Target, an HPt domain-containing protein from Gemmatimonadota: MDLSQYAELFLAESREHLSACNQLLLEWERQPAGLTPVSGLFRAVHTVKGMAATMGYARVTDLAHRMESLLDVLRRGAHPATDQLLQLLFRARDALERAVELSVVGRERELEVAEIVADLEHAALRVAAGKVGTPAEAPSEAGGRSSRRRRRAAWCR

Starting design, an 83-residue minibinder: QRFDLRAENEEEAERRARALLLAKAAEIVGDPDAPFTEESADELLDWIDDIVNNPPGEFPDRAQQLEFRIVGYRVIRELLAAR

A model of the two together, with the target as the first chain:
């Protein structure tokens, strides 16, 4: 059995799905309340995760899982696209493509994913709590106060 | 469907996988007049995962698992595009 043949098939199929993710993210940007773009994104990322798990590419599997988790809570909550979520998901999609490329040549350990994984995890937790962009203060009390202290410190746990 | 029977074994295997996946999709939808939906797509995707992870009979190798996933994902895309 020639494992390089299946690695090439995995690479080609993963690239097709990740290219579709770019198109779906652009569609979601144009239709922020649309559930179809986010459902398509979820399935494309889930597909890459499943193929990577089959190939034993743990780094791709983990990153795709984190991206999929964010997409799942966005989909279930019918959460609209925001510029921050779109930017994060574009970065995650690019990182996932690089993980795929490195994994098929045995170089998956060269990819630094800690920051994007943490960002995906933090976003998923915020969306799951039902408070998009957790307010610094109650809106009626926010007459001049925006917290300079980053709410990320409270979310890092 | 109306493929040349002289096709290579890979095409025969793909036809069999597609037939199985289309039959499962029809089972998930139930009503032959009902459309294939996003929910149906999610159910078929879960079933593909189940088959690959808990195969009936002998455990397939990685290549067979990969090919089944690829065919299944293509079927899902085609069914959603056809609605």
């Amino acid at each position: 059995m020639d494992l390089s043949q299946y690695a090439e098939l995995f690479l080609a199929e993963s690239r097709e799905h990740l290219s579709a993710c770019n198109q779906l993210l652009l569609e979601w940007e144009r239709q922020p309340a649309g559930l179809t773009p986010v459902s398509g994104l979820f399935r494309a990322v889930h597909t890459v995760k499943g193929m990577a798990a089959t190939m034993g590419y743990a780094r791709v599997t983990d990153l795709a899982h984190r991206m999929e988790s964010l997409l799942d809570v966005l989909r279930r909550g019918a959460h609209p696209a925001t510029d921050q979520l779109l930017q994060l998901l574009f970065r995650a999609r690019d990182a996932l493509e690089r993980a795929v490329e490195l994994s098929v040549v045995g170089r998956e350990r060269e990819l630094e994913v800690a920051e994007i994984v943490a960002d995906l995890e933090h976003a998923a937790l915020r969306v799951a709590a039902g408070k998009v962009g957790t307010p610094a203060e109650a809106p009626s009390e926010a007459g001049g106060r925006s917290s300079r202290r980053r709410r990320r410190a409270a979310w890092c746990r | 469907q109306r493929f040349d029977l002289r096709a290579e074994n890979e095409e025969e295997a793909e036809r069999r996988a597609r037939a199985l996946l289309l039959a499962k999709a029809a089972e998930i939808v139930g009503d032959p007049d009902a459309p294939f939906t996003e929910e149906s797509a999610d159910e078929l995707l879960d079933w593909i995962d189940d088959i690959v992870n808990n195969p009936p009979g002998e455990f397939p190798d990685r290549a067979q698992q990969l090919e089944f996933r690829i065919v299944g994902y293509r079927v899902i895309r085609e069914l959603l595009a056809a609605r």

The site was a largely helical face of the target, which the binder met with its second and third helices. Helix 2 offered E38, D42 and D49 to the target's basic and polar R43, R75 and H46. Helix 3 laid L66 and I70 across a greasy patch formed by the target's Y6, L9 and M51, while its R74 and R77 paired with the target's E13 and E16.

All structures and binding effects described here were computed, not observed. Every mutation was made in the binder, and each round was compared with the baseline, the best design up to that point.

Round 1 combined E38→S, A41→Q and A63→W. E38 had formed a salt bridge with the target's R43, A41 had rested against the same arginine, and A63 had touched the target's Y6. Predicted binding was reduced. Q41 stayed against R43 and W63 reached the target's M55 as well as Y6, but S38 only grazed R43, the binder shifted, and its D42 lost the target's R75. Either the missing charge or the added bulk could have been responsible.

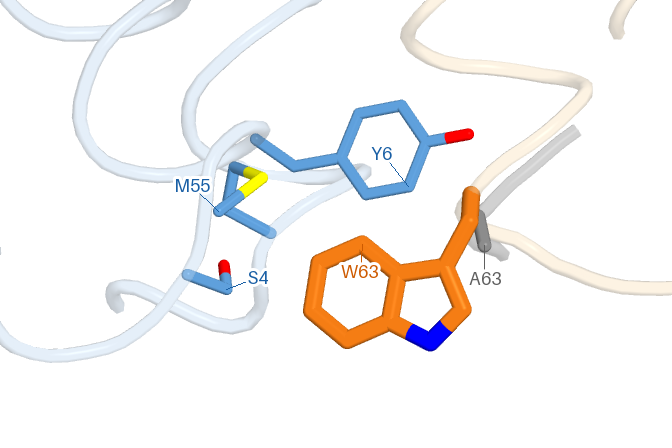
A63→W beside target Y6 and M55, with the old binder overlaid on the new pose, the old side chain gray, the new one orange and target residues blue. These views use one predicted model apiece and draw its polar contacts as dashes; the text goes by what most predictions agree on, which may be fewer bonds.

Round 2 introduced E10→R in helix 1 and E67→L in helix 3, where neither glutamate had kept a lasting contact. Predicted affinity rose, and this became the baseline. R10 lay against the target's L9, which L67 brushed. The binder's Y73 gained the target's H17 and R43, while its R69 traded hydrogen bonds for contact with the target's M51. Removing acids near a greasy patch and the target's glutamates may have helped, though neither mutation was tested alone.

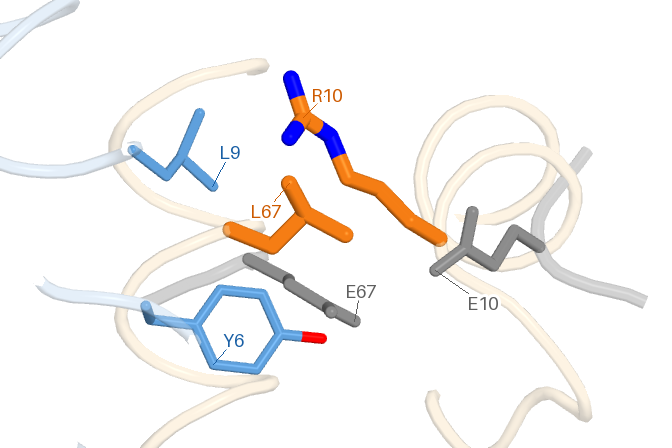
E10→R and E67→L with target Y6 and L9.

Round 3 tried D42→E and I70→E. D42 had bridged to the target's R43 and R75, and I70 had nestled among its L9, E13 and M51. Predicted binding was essentially unchanged, so the baseline stayed. The binder, however, adopted a different pose, with E42 against the target's A129 and E70 making no consistent contact. The tie therefore said little about whether the original interface could accept these residues.

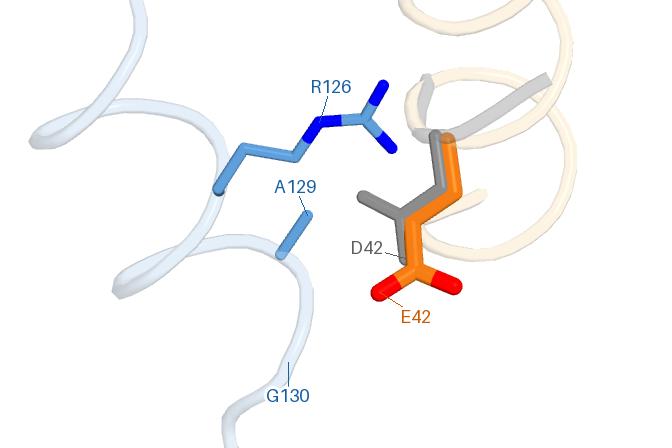
D42→E with target R126, A129 and G130, the old binder overlaid on the new pose.

In round 4, E38→P replaced an acid paired with the target's R43, and I70→L altered the residue touching its L9, E13 and M51. The variant came out far behind in the prediction. L70 kept the same neighbors, but P38 hardly reached R43, and the binder moved, drawing its A41 off that arginine. Proline cannot form a salt bridge and can distort a helix, though the different branching of leucine may also have mattered.

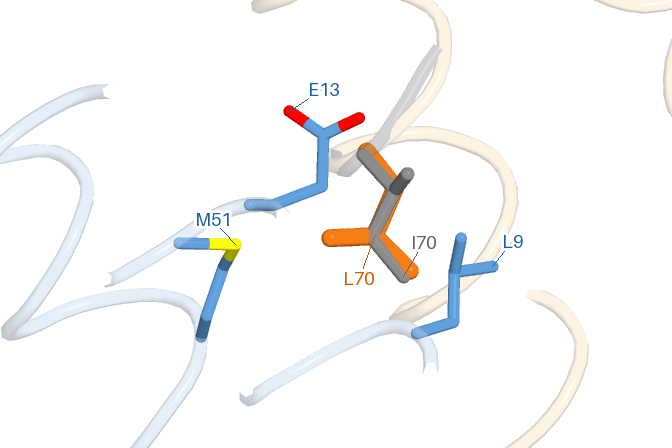
I70→L with target L9, E13 and M51, the old binder overlaid on the new pose.

Round 5 brought Q65→E, R69→D and L80→T. R69 had lain over the target's G50 and M51, while Q65 and L80 had only skimmed its T54 and R43, respectively. Predicted affinity fell. E65 and T80 remained marginal, and D69 made just glancing contact with the target's T47, G50, M51 and T54. Aspartate was probably too short to cover that surface, and it held its charge close to nonpolar atoms.

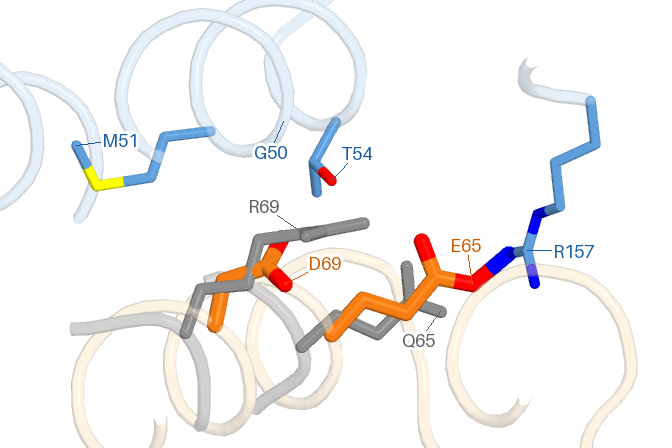
R69→D and Q65→E with target G50, M51, T54 and R157.

Round 6 made R10→Y, L45→K and R69→L. On the target, R10 had touched L9, L45 had touched R43 and H46, and R69 had covered G50 and M51. Together the mutations were predicted to be very harmful. Y10 and L69 preserved their contacts, whereas K45 left R43 and lay against the target's F42 and H46. A positive charge in this already basic region was a plausible cause, although it was not isolated.

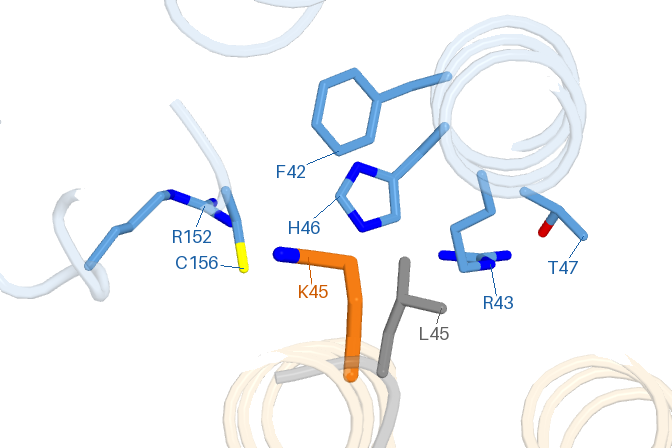
L45→K with target F42, R43, H46, T47, R152 and C156.

Round 7 paired D49→Q with R74→Q. D49 had hydrogen-bonded to the target's H46, and R74 had formed a salt bridge with its E13. Predicted binding was sharply reduced. Q49 lost hold of the target, and Q74 scarcely met E13. The binder's R69 regained hydrogen bonds to the target's G50 and T54, but neutral amides apparently could not replace the charged groups.

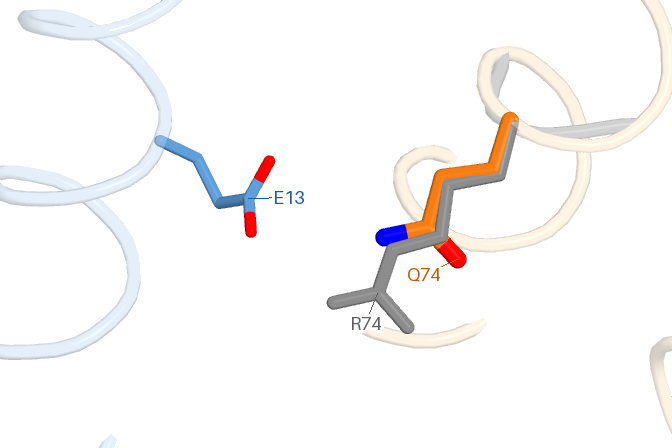
R74→Q with target E13, the old binder overlaid on the new pose.

Round 8 tested Y73→S alone. The tyrosine had spread across the target's H17, R43, A44 and T47. The serine variant came out ahead in the prediction and became the baseline. S73 kept the contact with T47 and formed a hydrogen bond to H17. The ring may have crowded this polar spot, where a small hydroxyl could reach a partner without strain. Touching more residues had not meant fitting better.

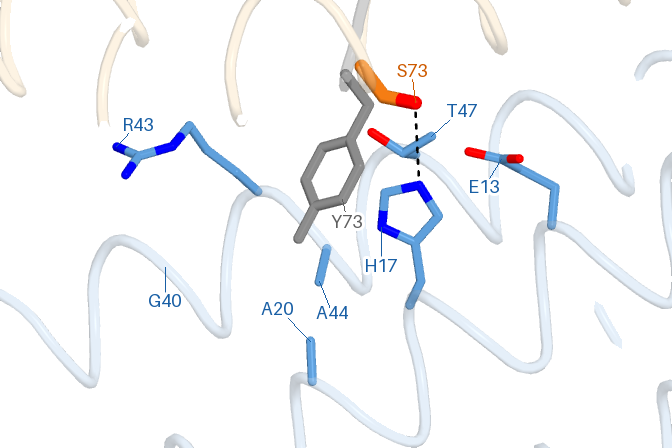
Y73→S with target E13, H17, A20, G40, R43, A44 and T47.

Round 9 combined L45→N, L67→I and R69→E. L45 had leaned on the target's R43 and H46, L67 had grazed its Y6, and R69 had covered its G50 and M51. The set was predicted to be harmless but was not kept. I67 still grazed Y6, N45 made only faint contact, and the binder's D42 lost its bridge to R43. E69 covered G50 and M51 and hydrogen-bonded to the target's T54. Since glutamate managed what aspartate had not, reach seemed to matter more than charge at position 69.

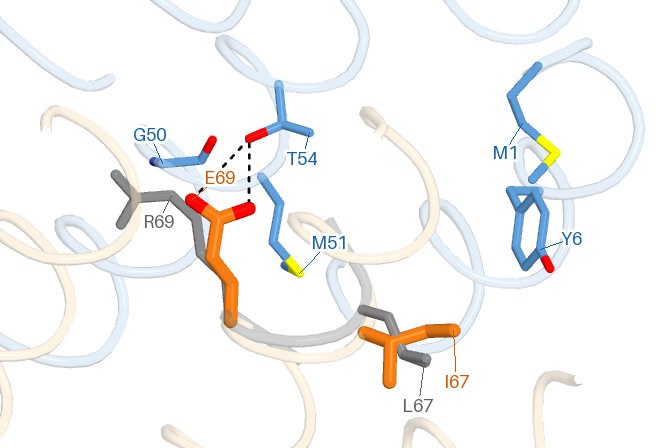
R69→E and L67→I with target M1, Y6, G50, M51 and T54.

Round 10 changed a single residue, A63→R, where alanine had touched the target's M1 and Y6. Predicted affinity held level, and alanine stayed. R63 kept Y6 but lost M1 and formed no salt bridge. This position probably lay near enough to the edge for a long, flexible side chain to escape into solvent.

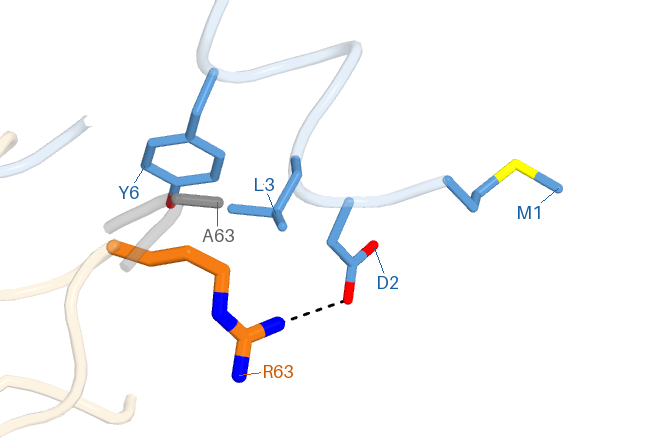
A63→R with target M1, D2, L3 and Y6.

Round 11 introduced A13→F, D50→Y and R69→I. Of the old residues, only R69 had regularly touched the target, at G50 and M51. Predicted binding was improved, and all three mutations entered the baseline. I69 covered the same residues, F13 and Y50 stayed off the target, and the binder's R10 slipped from the target's L9. A compact hydrocarbon plausibly suited the glycine and methionine surface. Yet leucine had made the same contacts in a losing combination, and the new aromatics might have acted through the binder's fold, so the credit remained shared.

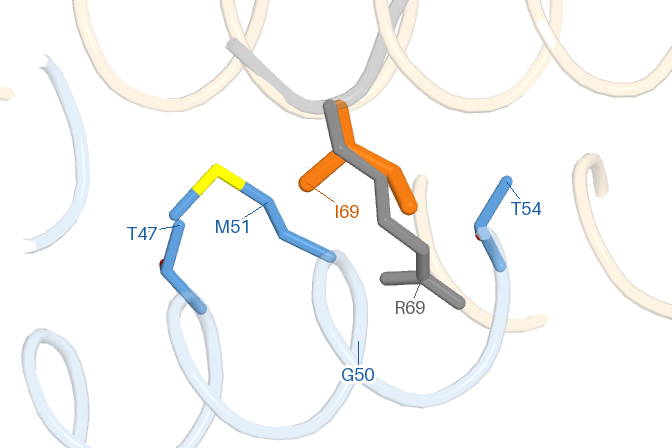
R69→I with target T47, G50, M51 and T54.

Round 12 tried R10→P, E38→D and A63→G. R10 had by then only skimmed the target's Y6 and L9, E38 had bridged to its R43, and A63 had touched its M1 and Y6. The prediction showed no real change, and the baseline stood. P10 left the interface and G63 only brushed Y6, while D38 kept the salt bridge and added contact with the target's S39. The shorter acid seemed able to do the same job.

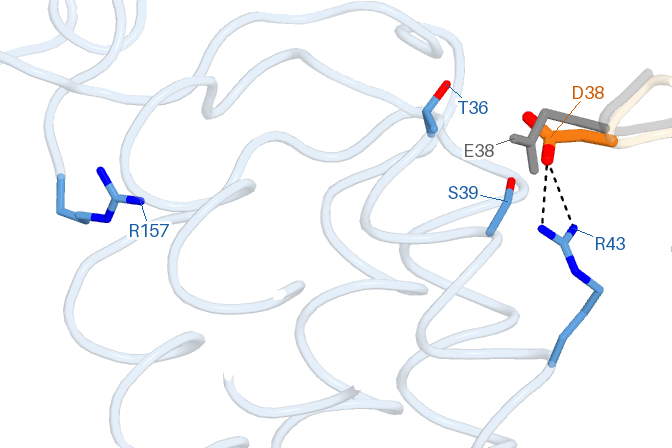
E38→D with target T36, S39, R43 and R157.

Round 13 made E39→W and, in a loop, D61→M. E39 had made no regular contact, and D61 had only grazed the target's M1. Predicted affinity fell steeply. Neither new residue engaged the target, yet the binder shifted, and its E38, A41 and D42 all lost the target's R43. The mutated residues' own contacts did not explain this; the loss of negative charge or a disturbed fold might have.

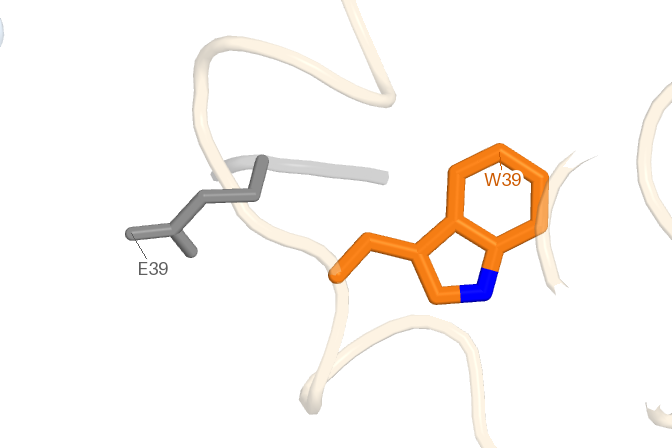
E39→W, with the old binder overlaid on the new pose and no target residue close enough to draw.

Round 14 returned to E38→D, now with R62→N. E38 had paired with the target's R43, and R62 had rested on its L3. The variant came out even in the prediction and was set aside. D38 again held R43 and touched the target's S39. N62 hydrogen-bonded to the backbone of the target's T54, which the binder's Q65 also met. These gains may simply have offset the lost L3 contact.

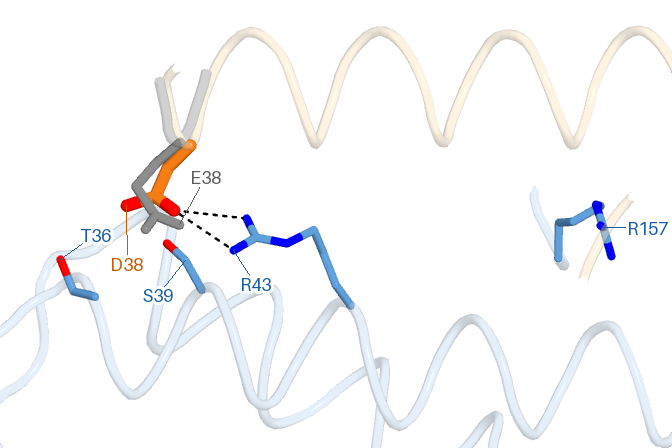
E38→D with target T36, S39, R43 and R157.

Round 15 combined R10→M, I70→L and L80→F. I70 had sat among the target's L9, E13 and M51, while R10 had lightly touched its Y6 and L9, and L80 its R43. Predicted binding was reduced. M10 settled against Y6 and F80 against R43, but the binder shifted, L70 lost M51, and the binder's L67 lost Y6. Both variants carrying L70 had moved and fallen behind, suggesting that isoleucine's shape fitted better, although each carried other mutations.

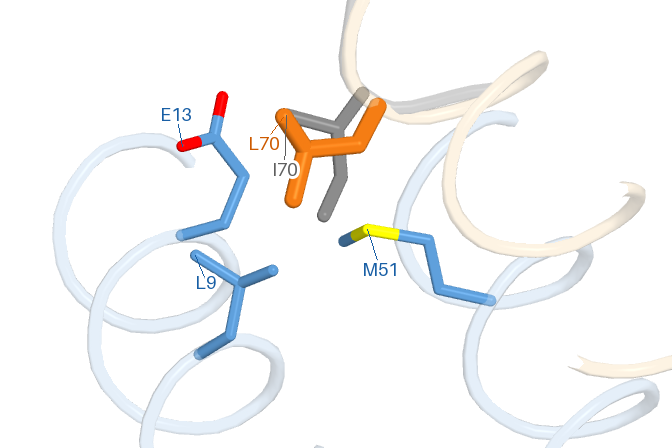
I70→L with target L9, E13 and M51.

Round 16 altered the loop residues R2→H and G57→E, neither of which had engaged the target. Predicted binding was unchanged, and the mutations were not retained. H2 and E57 also stayed clear of the interface, as would be expected of exposed positions with little role in binding.

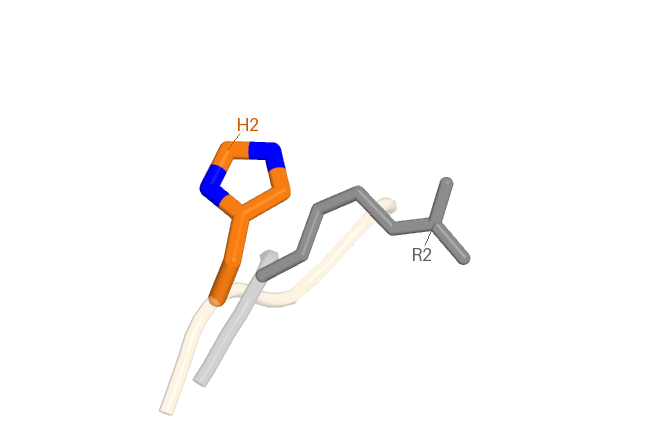
R2→H, with no target residue close enough to draw.

Round 17 brought together E38→K, I70→E and R74→Q. E38 and R74 had formed salt bridges with the target's R43 and E13, and I70 had touched its L9, E13 and M51. The variant finished far behind in the prediction. It could not be placed reliably on the target, so its contacts were unknown. In the earlier pose, K38 would have faced a like charge, E70 would have put an acid into a greasy patch beside E13, and Q74 would have given up an ion pair.

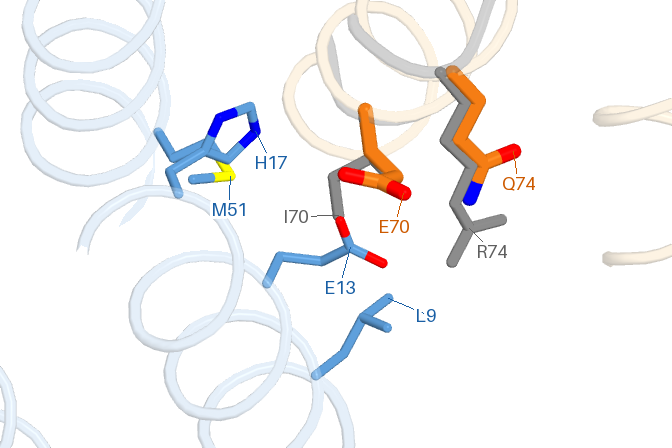
I70→E and R74→Q with target L9, E13, H17 and M51, the variant overlaid on the earlier design's pose.

The best design overall was the baseline from round 11, carrying E10→R, A13→F, D50→Y, E67→L, R69→I and Y73→S. Its predicted binding was far better than that of the starting design, and its interface was modelled with confidence.

Final design: QRFDLRAENREEFERRARALLLAKAAEIVGDPDAPFTEESADELLDWIDYIVNNPPGEFPDRAQQLLFIIVGSRVIRELLAAR

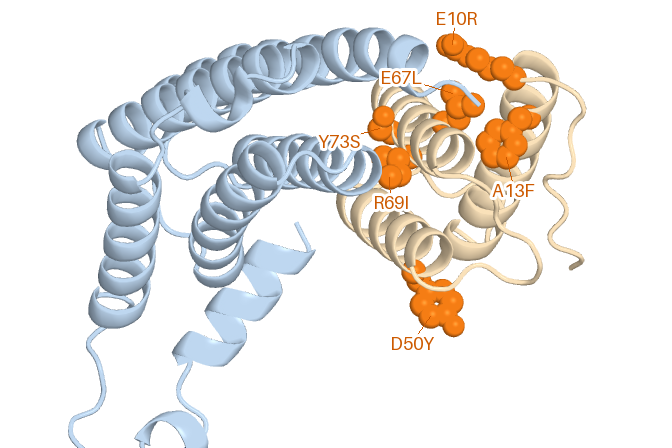
The final complex, with the target pale blue, the binder pale orange and side chains that differ from the start shown as orange spheres.

The predictions favored a binder with a nonpolar center and matched charges on either side. On helix 2, that meant an acid at 38, either glutamate or aspartate, facing the target's R43, with D42 reaching its R43 and R75, and L45 and D49 against its H46. On helix 3, it meant hydrophobic L66, L67, I69 and I70 covering the target's Y6, L9, G50 and M51, with the binder's R74 and R77 answering the target's E13 and E16. The clearest single preference was for a small polar serine over tyrosine at binder position 73, beside the target's H17 and T47.

Binder positions 2, 10, 57, 62 and 63 accepted some substitutions with little predicted effect. Most evidence on what to avoid came from combined mutations, but the predictions argued against removing the acid at 38, placing lysine at 45, neutralizing D49 and R74, shortening 69 to aspartate, replacing I70, or trading the peripheral acids at 39 and 61 for large hydrophobic residues.